# An antibody Fv against a DUF2442 protein

The target is a DUF2442 domain-containing protein from Bacteroidota, possibly a single domain of it. Its site spans strands, loops and helices, mixing acidic and hydrophobic side chains.

Target sequence: MSRLTASNVWFSENRIFMELSDGRIIGCPTQWFPRLDKAPIEQKNKWELIAGGTGVHWEDLDEDLSVEGMLTFRK

Starting Fv: VH: EVQLQQSGPELVKPGASVKVSCKASGYTSTSGFMYWVKQNHGESLEWIAYILFGNGSTFYNQKFQGKATVTLDKSSSTAFMHLNSLTSEDSAVYYCARFRKSGNFWGQGTLVTVSA VL: QAVVTQESALTTSPGETVTLTCRSSTGAITEENRVNWVQEKPDHLFSGLIGVRNIRVPGVPARFSGSLTGDKAVLTITGAQTEDEAIYFCALRHNGILVFGGGTKLTVL

Backbone model:
């Protein structure tokens, strides 16, 4: 099974969105991720891909999300 | 500030497995990377894998794919690294380390000795 | 596949200023390489010195400073002390990948 990777990340209306390598776009409430939720948009937009695109990192926030985690996280 | 406490030294025979633990204390963030690092004979350092504290996702250095398995117990803030099918080439000191905006923080190391 | 190169050994005297360098085979070291500096003392005791943006780790003496100069990262010890005798590693971190230099053994005589 090939790994799903993120190609893009953005924020809209209290949600974080990721575009995935299989064409899906997934969105989660930002309040699930307090460091992102409380951060200014400029810092949230400074993300980078990690782990070959299977994760997303925010250096200035010490925050990381994985594609798999976004797909399986349940609140 | 951040403290990483590793499990004690291991002396094992070839073909055996070991599991090294690394407990984070001092109230660390639930996000960020935990790296596992091997100190080869003498001095050189290689990253083995890292694990994302937030959700336990892992990523491996290709060289260690199949050799190492890294897991996280979030409730105890403890990461684990399992090394299988040990040979003398796996004898080394193994570290957990966190790299954060505030700096880098290291466990005390776990000596693994593979001896017939 | 970056190779990170450091001086293998340097000797200095107490009170002297010494610089340790770190170079990458893939090009100039920039802020995106997230350079970190680490000190190893006997026996295998690793302590972080300098983090991203050359920020000193809390508790590290002010004589330790980091910088990006030309193509390379530099660790400067201003007024070296005998207790600074150690091995110093630079580590580059980019997109999660962590690459260490070979380490510089600093002797203070």
């Amino acid at each position: 099974m090939s790994r799903l990777t993120a190609s893009n990340v953005w924020f809209s209306e209290n949600r974080i969105f990721m575009e995935l390598s299989d064409g899906r776009i997934i969105g989660c409430p930002t309040q699930w991720f307090p460091r992102l939720d409380k951060a200014p948009i400029e810092q949230k937009n400074k993300w980078e891909l990690i782990a070959g695109g299977t994760g997303v990192h925010w250096e200035d926030l010490d925050e990381d999300l994985s594609v798999e985690g976004m797909l399986t996280f349940r609140k | 500030e951040v403290q990483l406490q590793q499990s004690g030294p291991e002396l094992v025979k070839p073909g055996a497995s070991v599991k090294v633990s690394c407990k984070a204390s001092g109230y660390t963030s639930t996000s960020g990377f935990m790296y596992w690092v091997k100190q080869n004979h003498g001095e050189s350092l290689e990253w083995i894998a890292y694990i994302l504290f937030g959700n336990g996702s892992t990523f491996y250095n290709q060289k260690f794919q199949g050799k190492a398995t890294v897991t996280l117990d979030k409730s105890s803030s403890t990461a684990f690294m399992h090394l299988n099918s040990l040979t003398s080439e796996d004898s080394a000191v193994y570290y957990c380390a966190r790299f954060r905006k505030s700096g880098n923080f290291w466990g005390q190391g776990t000596l693994v000795t593979v001896s017939a | 596949q970056a190779v990170v190169t450091q001086e293998s050994a340097l000797t200095t005297s107490p009170g002297e200023t010494v610089t340790l360098t770190c170079r990458s085979s893939t090009g100039a070291i920039t802020e995106e390489n997230r350079v970190n500096w680490v000190q190893e003392k006997p026996d295998h005791l690793f302590s972080g010195l300098i983090g991203v943006r050359n920020i000193r780790v809390p508790g590290v003496p002010a004589r330790f400073s980091g910088s990006l100069t030309g193509d390379k990262a530099v660790l400067t010890i201003t007024g070296a002390q005998t207790e600074d005798e150690a091995i110093y590693f630079c580590a580059l971190r980019h997109n999660g990948i962590l690459v260490f230099g070979g380490g510089t053994k600093l002797t203070v005589l």

Every structure here is computed, and each verdict on binding comes from calculation rather than measurement. H: and L: mark heavy- and light-chain residues, numbered sequentially along each chain, while target residues have no prefix. Each variant is built on and compared with the reference, the best design so far.

## CDR-H1, CDR-H2 and their neighbours

Does H:S57N raise predicted binding? It does, and the variant becomes the reference. The starting Fv has no reliable pose, and the new CDR-H2 asparagine only grazes T54 and S66, so the contacts do little to explain the gain.

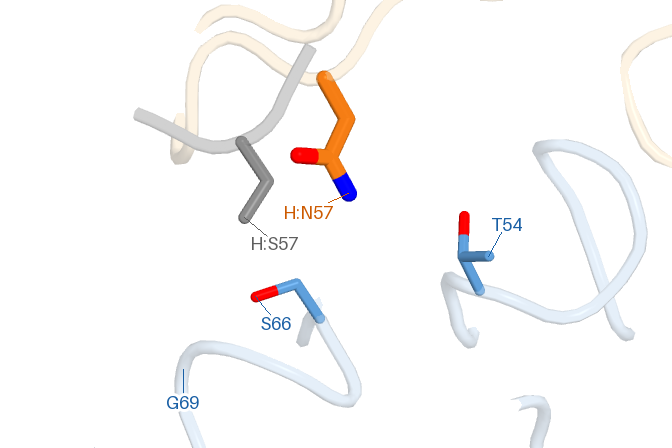
H:S57N beside T54, S66 and G69, with the old side chain gray, the new one orange and target residues blue. In every panel, a dashed line is a polar contact in that particular model; some don't hold up in repeat predictions, and the text doesn't count them.

Does H:S31R/L:N95R retain less predicted affinity than the reference? No, it holds more, and both mutations stay. In CDR-H1, arginine trades serine's hydrogen bond to R35 for packing and adds a salt bridge to E63, which may offset its like charge near R35. In CDR-L3, position 95 keeps its backbone hydrogen bond to E48.

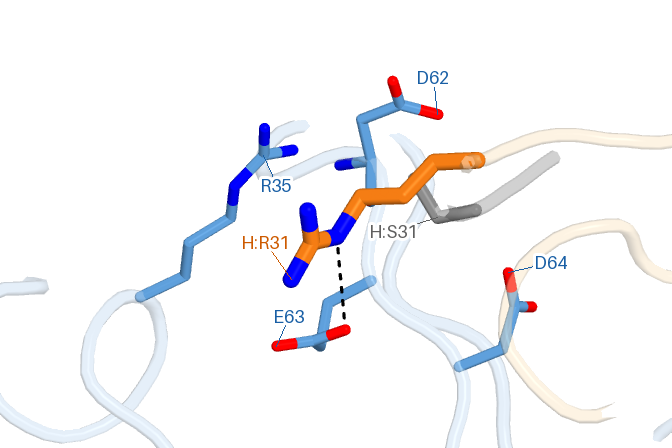
H:S31R with R35, D62, E63 and D64.

Would H:L52F impair predicted recognition of the target? Yes, severely. The CDR-H2 leucine packs against I50 and D64, whereas phenylalanine in this background yields no dependable pose, leaving no contacts to explain why.

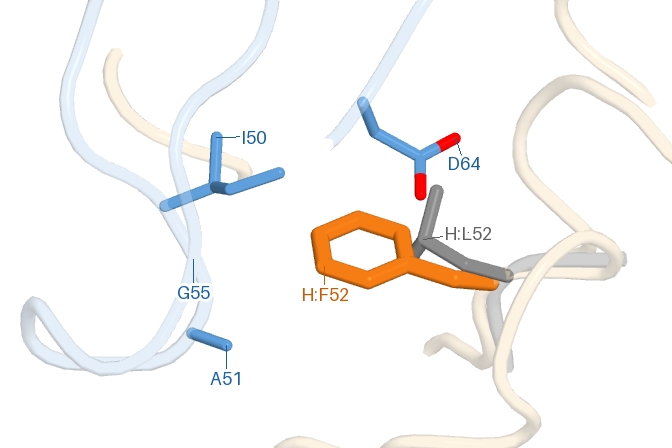
H:L52F with I50, A51, G55 and D64.

Is H:R31N/H:F59L expected to strengthen binding? No, it weakens it sharply. H:N31 reduces the E63 salt bridge to a hydrogen bond and stops packing on R35 and D62. In CDR-H2, H:L59 only skims A51 and G52, where the ring had packed. Either loss could be responsible.

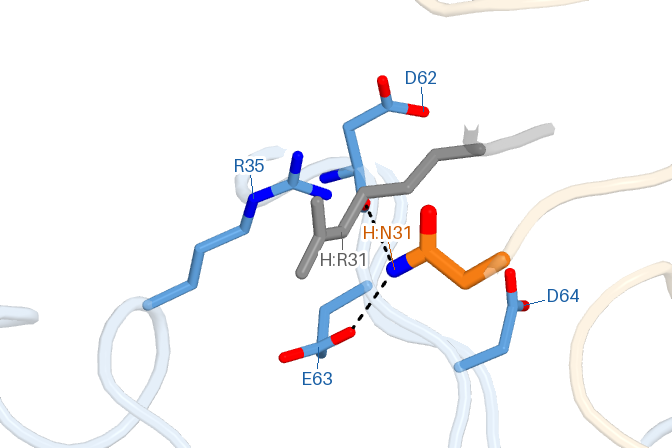
H:R31N with R35, D62, E63 and D64.

Does H:F33L leave less predicted affinity? Yes, far less. The smaller CDR-H1 side chain keeps I50 but loses H57, and H:L52 slips off D64. Despite new hydrogen bonds elsewhere, leucine here and at H:52 together may fill this patch too thinly.

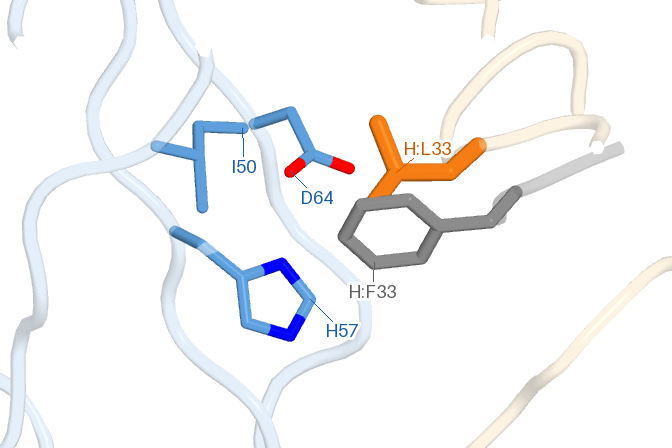
H:F33L with I50, H57 and D64.

H:G32H/H:F59K would impair modelled recognition: true? True, and greatly. The Fv docks differently: H:K59 pairs with D60 instead of packing on A51 and G52, and CDR-H1 position 32 brushes E48 instead of D62 and D64. The added bulk or charge may not suit the earlier pose.

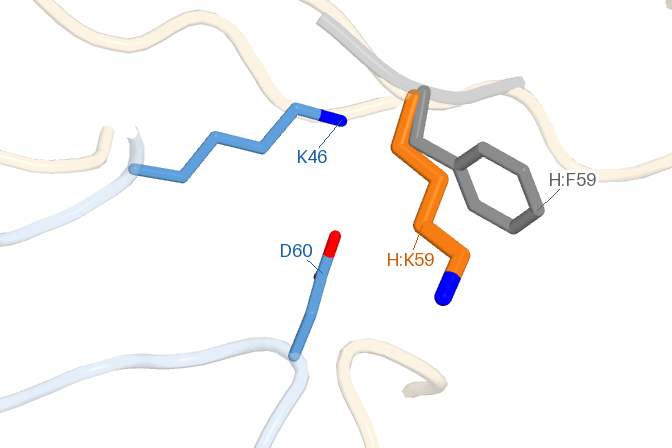
H:F59K with K46 and D60, the old binder laid onto the new pose.

## The acidic stretch and the hydrophobic patches

Does H:G54N/H:R100I raise predicted binding? It does, and this becomes the reference. Where CDR-H2's glycine had no lasting contact, asparagine hydrogen-bonds to E63 and the D64 backbone. In CDR-H3, isoleucine gives up the D62 salt bridge, while the H:K101 backbone gains a hydrogen bond to D62. Neutral donors appear able to serve this acidic stretch.

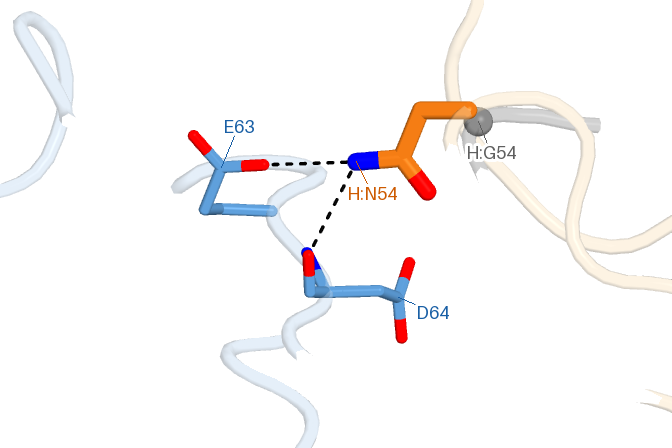
H:G54N with E63 and D64.

Does H:F33L/H:L52F/H:N55F/L:R34K retain less computed affinity? No, it holds more, and all four mutations carry forward. H:F52 extends beyond I50 and D64 to A51, G55, L65 and S66. Where asparagine only skimmed the surface, H:F55 packs against the target's F33, L65, S66, G69 and F73. H:L33 covers I50 and D64 but not H57, and L:K34 in CDR-L1 preserves the E48 salt bridge. H:R31 loses its bridge to E63.

H:F33L and H:L52F each fare badly alone, so context matters. Shrinking one side chain may make room for enlarging the other, though H:F55 could also account for the gain.

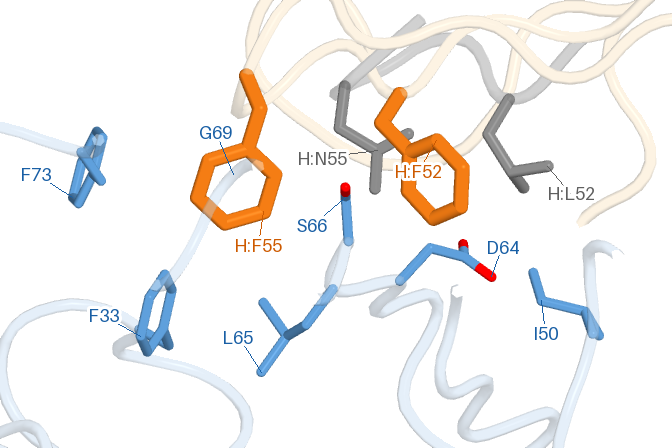
H:L52F and H:N55F with the target's F33, I50, D64, L65, S66, G69 and F73.

Would H:F55L/H:I100V impair predicted recognition? Yes, heavily. H:V100 still packs on D62, but H:L55 retains only G69 of the ring's partners, and H:N54 loses its bond to E63. Leucine probably cannot span the hydrophobic patch from the target's F33 to F73.

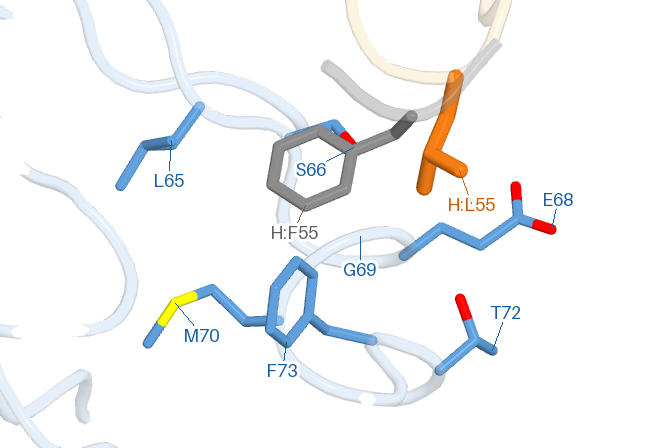
H:F55L with L65, S66, E68, G69, M70, T72 and F73.

Does H:F52L/L:R53T improve modelled binding? No, it lowers it. Leucine gives up A51, G55 and L65, while threonine in CDR-L2 loses the D60 salt bridge. H:K101 takes over that bridge, which suggests the thinner packing matters, although the two mutations are not separated.

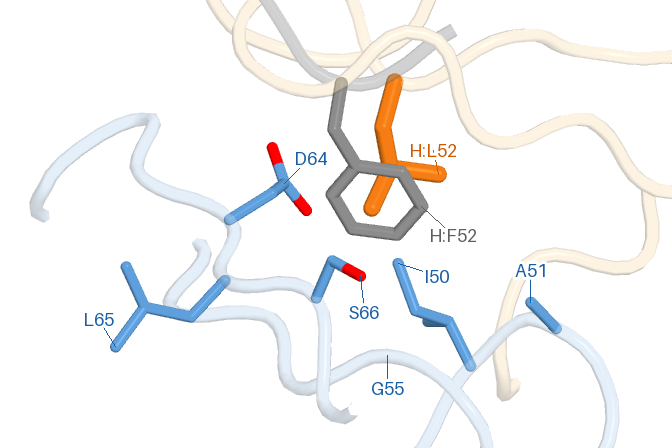
H:F52L with I50, A51, G55, D64, L65 and S66.

## Around the rim

Does H:R31K/H:F59V keep less predicted affinity? Yes, it keeps less. Lysine still packs on R35 and valine on A51, but H:L33 loses I50 and H:Y50 loses A51. The cost may lie in this loosening of nearby packing.

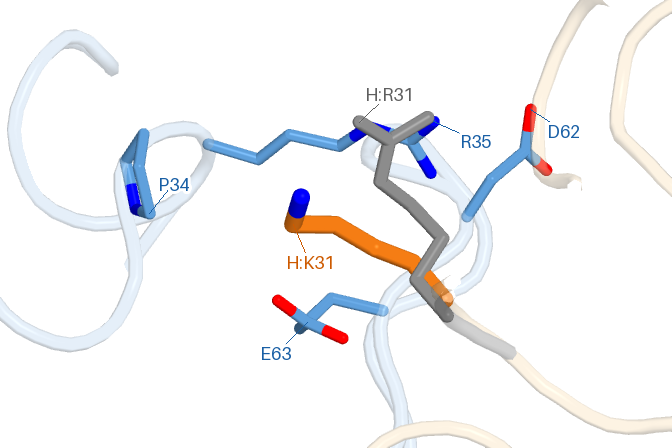
H:R31K with P34, R35, D62 and E63.

Would H:N57S/L:N54S impair computed recognition? No, it stays about level, and the reference stands. Serine at H:57 stops packing on S66 but keeps the hydrogen bond, which may suffice in this background. CDR-L2 position 54 makes no stable contact either way.

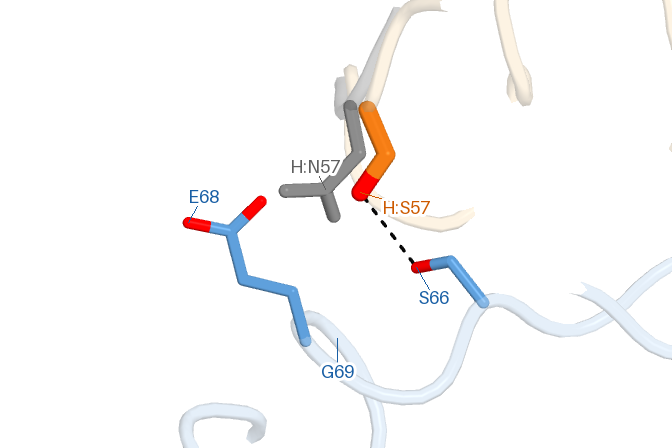
H:N57S with S66, E68 and G69.

Does H:F59M/L:R53Y raise predicted binding? It does not; binding falls. Methionine still packs on A51, but tyrosine loses arginine's salt bridge to D60 and finds no steady partner. A new bridge from H:R98 to D62 apparently cannot make up for the lost charge pair, the lost H:F59 ring, or both.

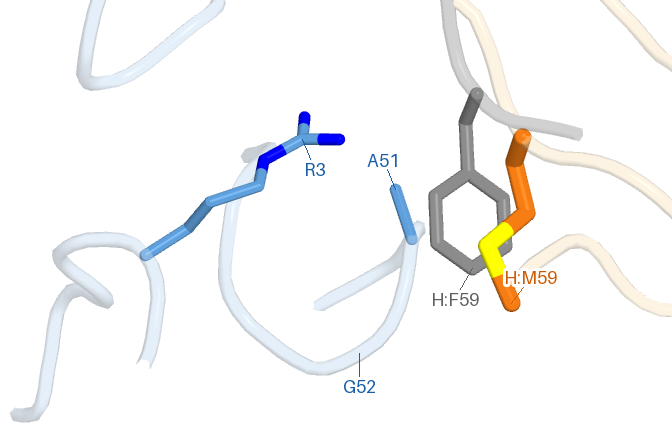
H:F59M with R3, A51 and G52.

## The heavy-chain loops together

Does H:S29L/H:F53L retain less modelled affinity? No, it holds more and becomes the reference. Neither position, in CDR-H1 and CDR-H2 respectively, contacts the target steadily before or after, so the effect is probably indirect. CDR-H1 seems to resettle: H:Y27 stops packing on R35 and D62, H:R31 packs on E63, and both H:R31 and H:G32 hydrogen-bond to the D62 backbone.

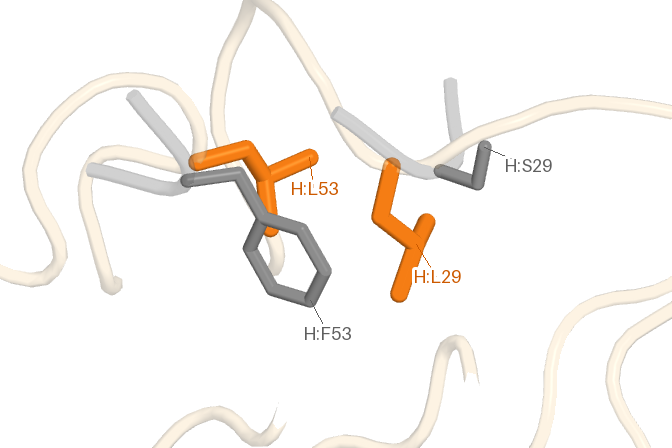
H:S29L and H:F53L, with no target residue close enough to draw.

H:L33F/H:I100R would impair predicted recognition: true? True, by a wide margin. H:F33 covers the same I50 and D64 as leucine, while H:R100 forms a salt bridge to D62 but sits near the like-charged R35. H:G32 loses its backbone bond, and H:F55 leaves the target's F33. Repulsion, crowding beside H:F52, or both may be at work.

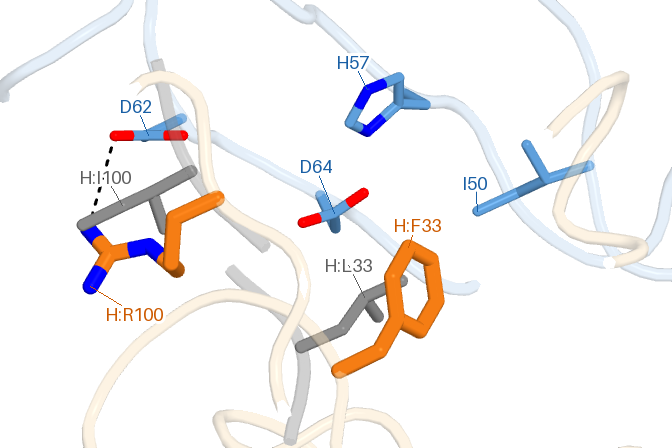
H:L33F and H:I100R with I50, H57, D62 and D64.

Is H:F55N/L:R95N expected to raise binding? No, it lowers it. H:N55 offers a hydrogen bond to S66 in place of broad packing that now includes M70. L:N95 bonds to E48 and the L49 backbone, whereas arginine hardly touches the target. These polar gains seem too small to replace the ring.

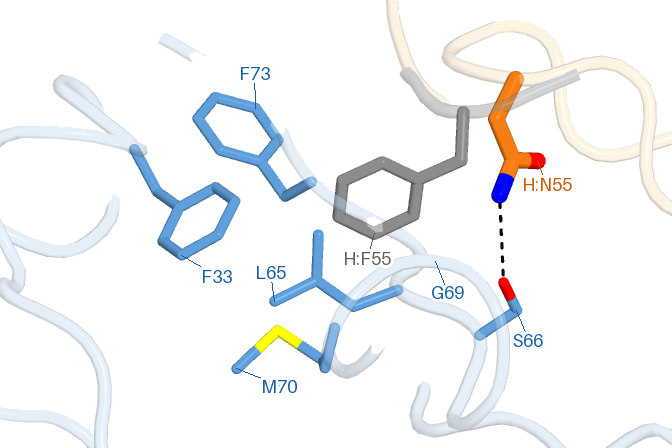
H:F55N with the target's F33, L65, S66, G69, M70 and F73.

Does H:F52L/H:N54S/H:F55N/L:V57I retain less predicted affinity? Yes, it retains less. H:L52 packs only on I50 and D64, H:N55 scarcely reaches the surface, and H:S54 bonds to the D64 backbone instead of E63. CDR-L2 position 57 remains without steady contact. Losing both rings is the likeliest cause.

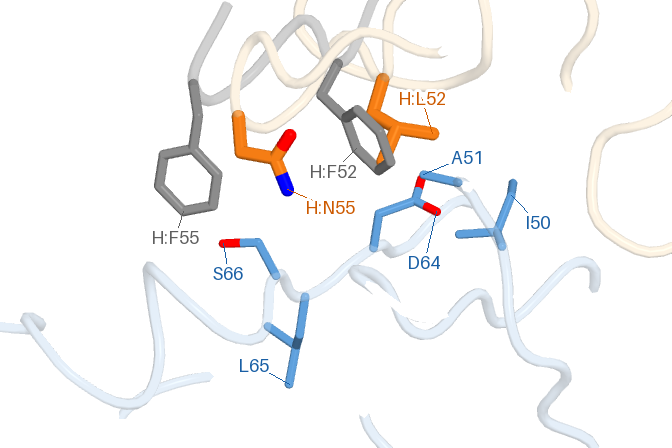
H:F52L and H:F55N with I50, A51, D64, L65 and S66, the old binder laid onto the new pose.

## What the target asks of a binder

The best design is the reference reached with H:S29L/H:F53L. It is predicted to bind far better than the start, with a confidently modelled interface.

Final Fv: VH: EVQLQQSGPELVKPGASVKVSCKASGYTLTRGLMYWVKQNHGESLEWIAYIFLNFGNTFYNQKFQGKATVTLDKSSSTAFMHLNSLTSEDSAVYYCARFIKSGNFWGQGTLVTVSA VL: QAVVTQESALTTSPGETVTLTCRSSTGAITEENKVNWVQEKPDHLFSGLIGVRNIRVPGVPARFSGSLTGDKAVLTITGAQTEDEAIYFCALRHRGILVFGGGTKLTVL

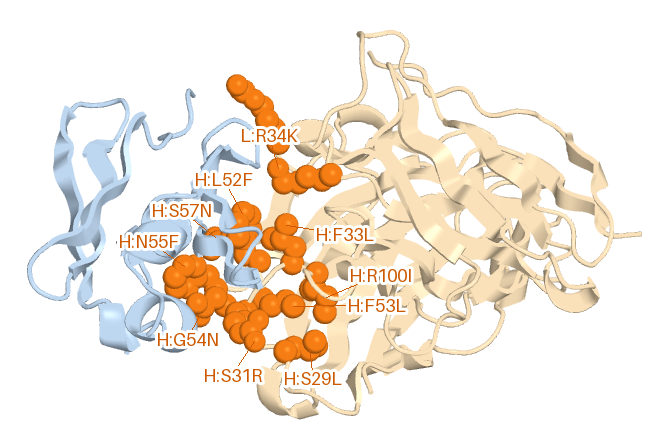
The whole final complex, target pale blue and binder pale orange, with side chains that differ from the start as orange spheres.

The predictions favor an aromatic core in CDR-H2. H:F52 covers the strand surface around I50 and D64, with the smaller H:L33 alongside, and H:F55 spans the target's F33, L65, M70 and F73. H:F59 and H:Y50 rest on A51.

Along D62 to S66, they favor hydrogen bonds from H:R31, the H:G32 and H:K101 backbones, H:N54 and a small polar residue at H:57, with neutral H:I100 against D62. The light chain supplies positive charges, pairing L:K34 with E48, L:R93 with E59 and L:R53 with D60.

They disfavor replacing the rings at H:52, H:55 or H:59, removing L:R53, and putting arginine at H:100, near R35. Those lessons come from combined mutations, so individual credit is uncertain. Positions H:33 and H:52 are best chosen together with their neighbours, since mutations that lose singly can belong to a combination predicted to bind better.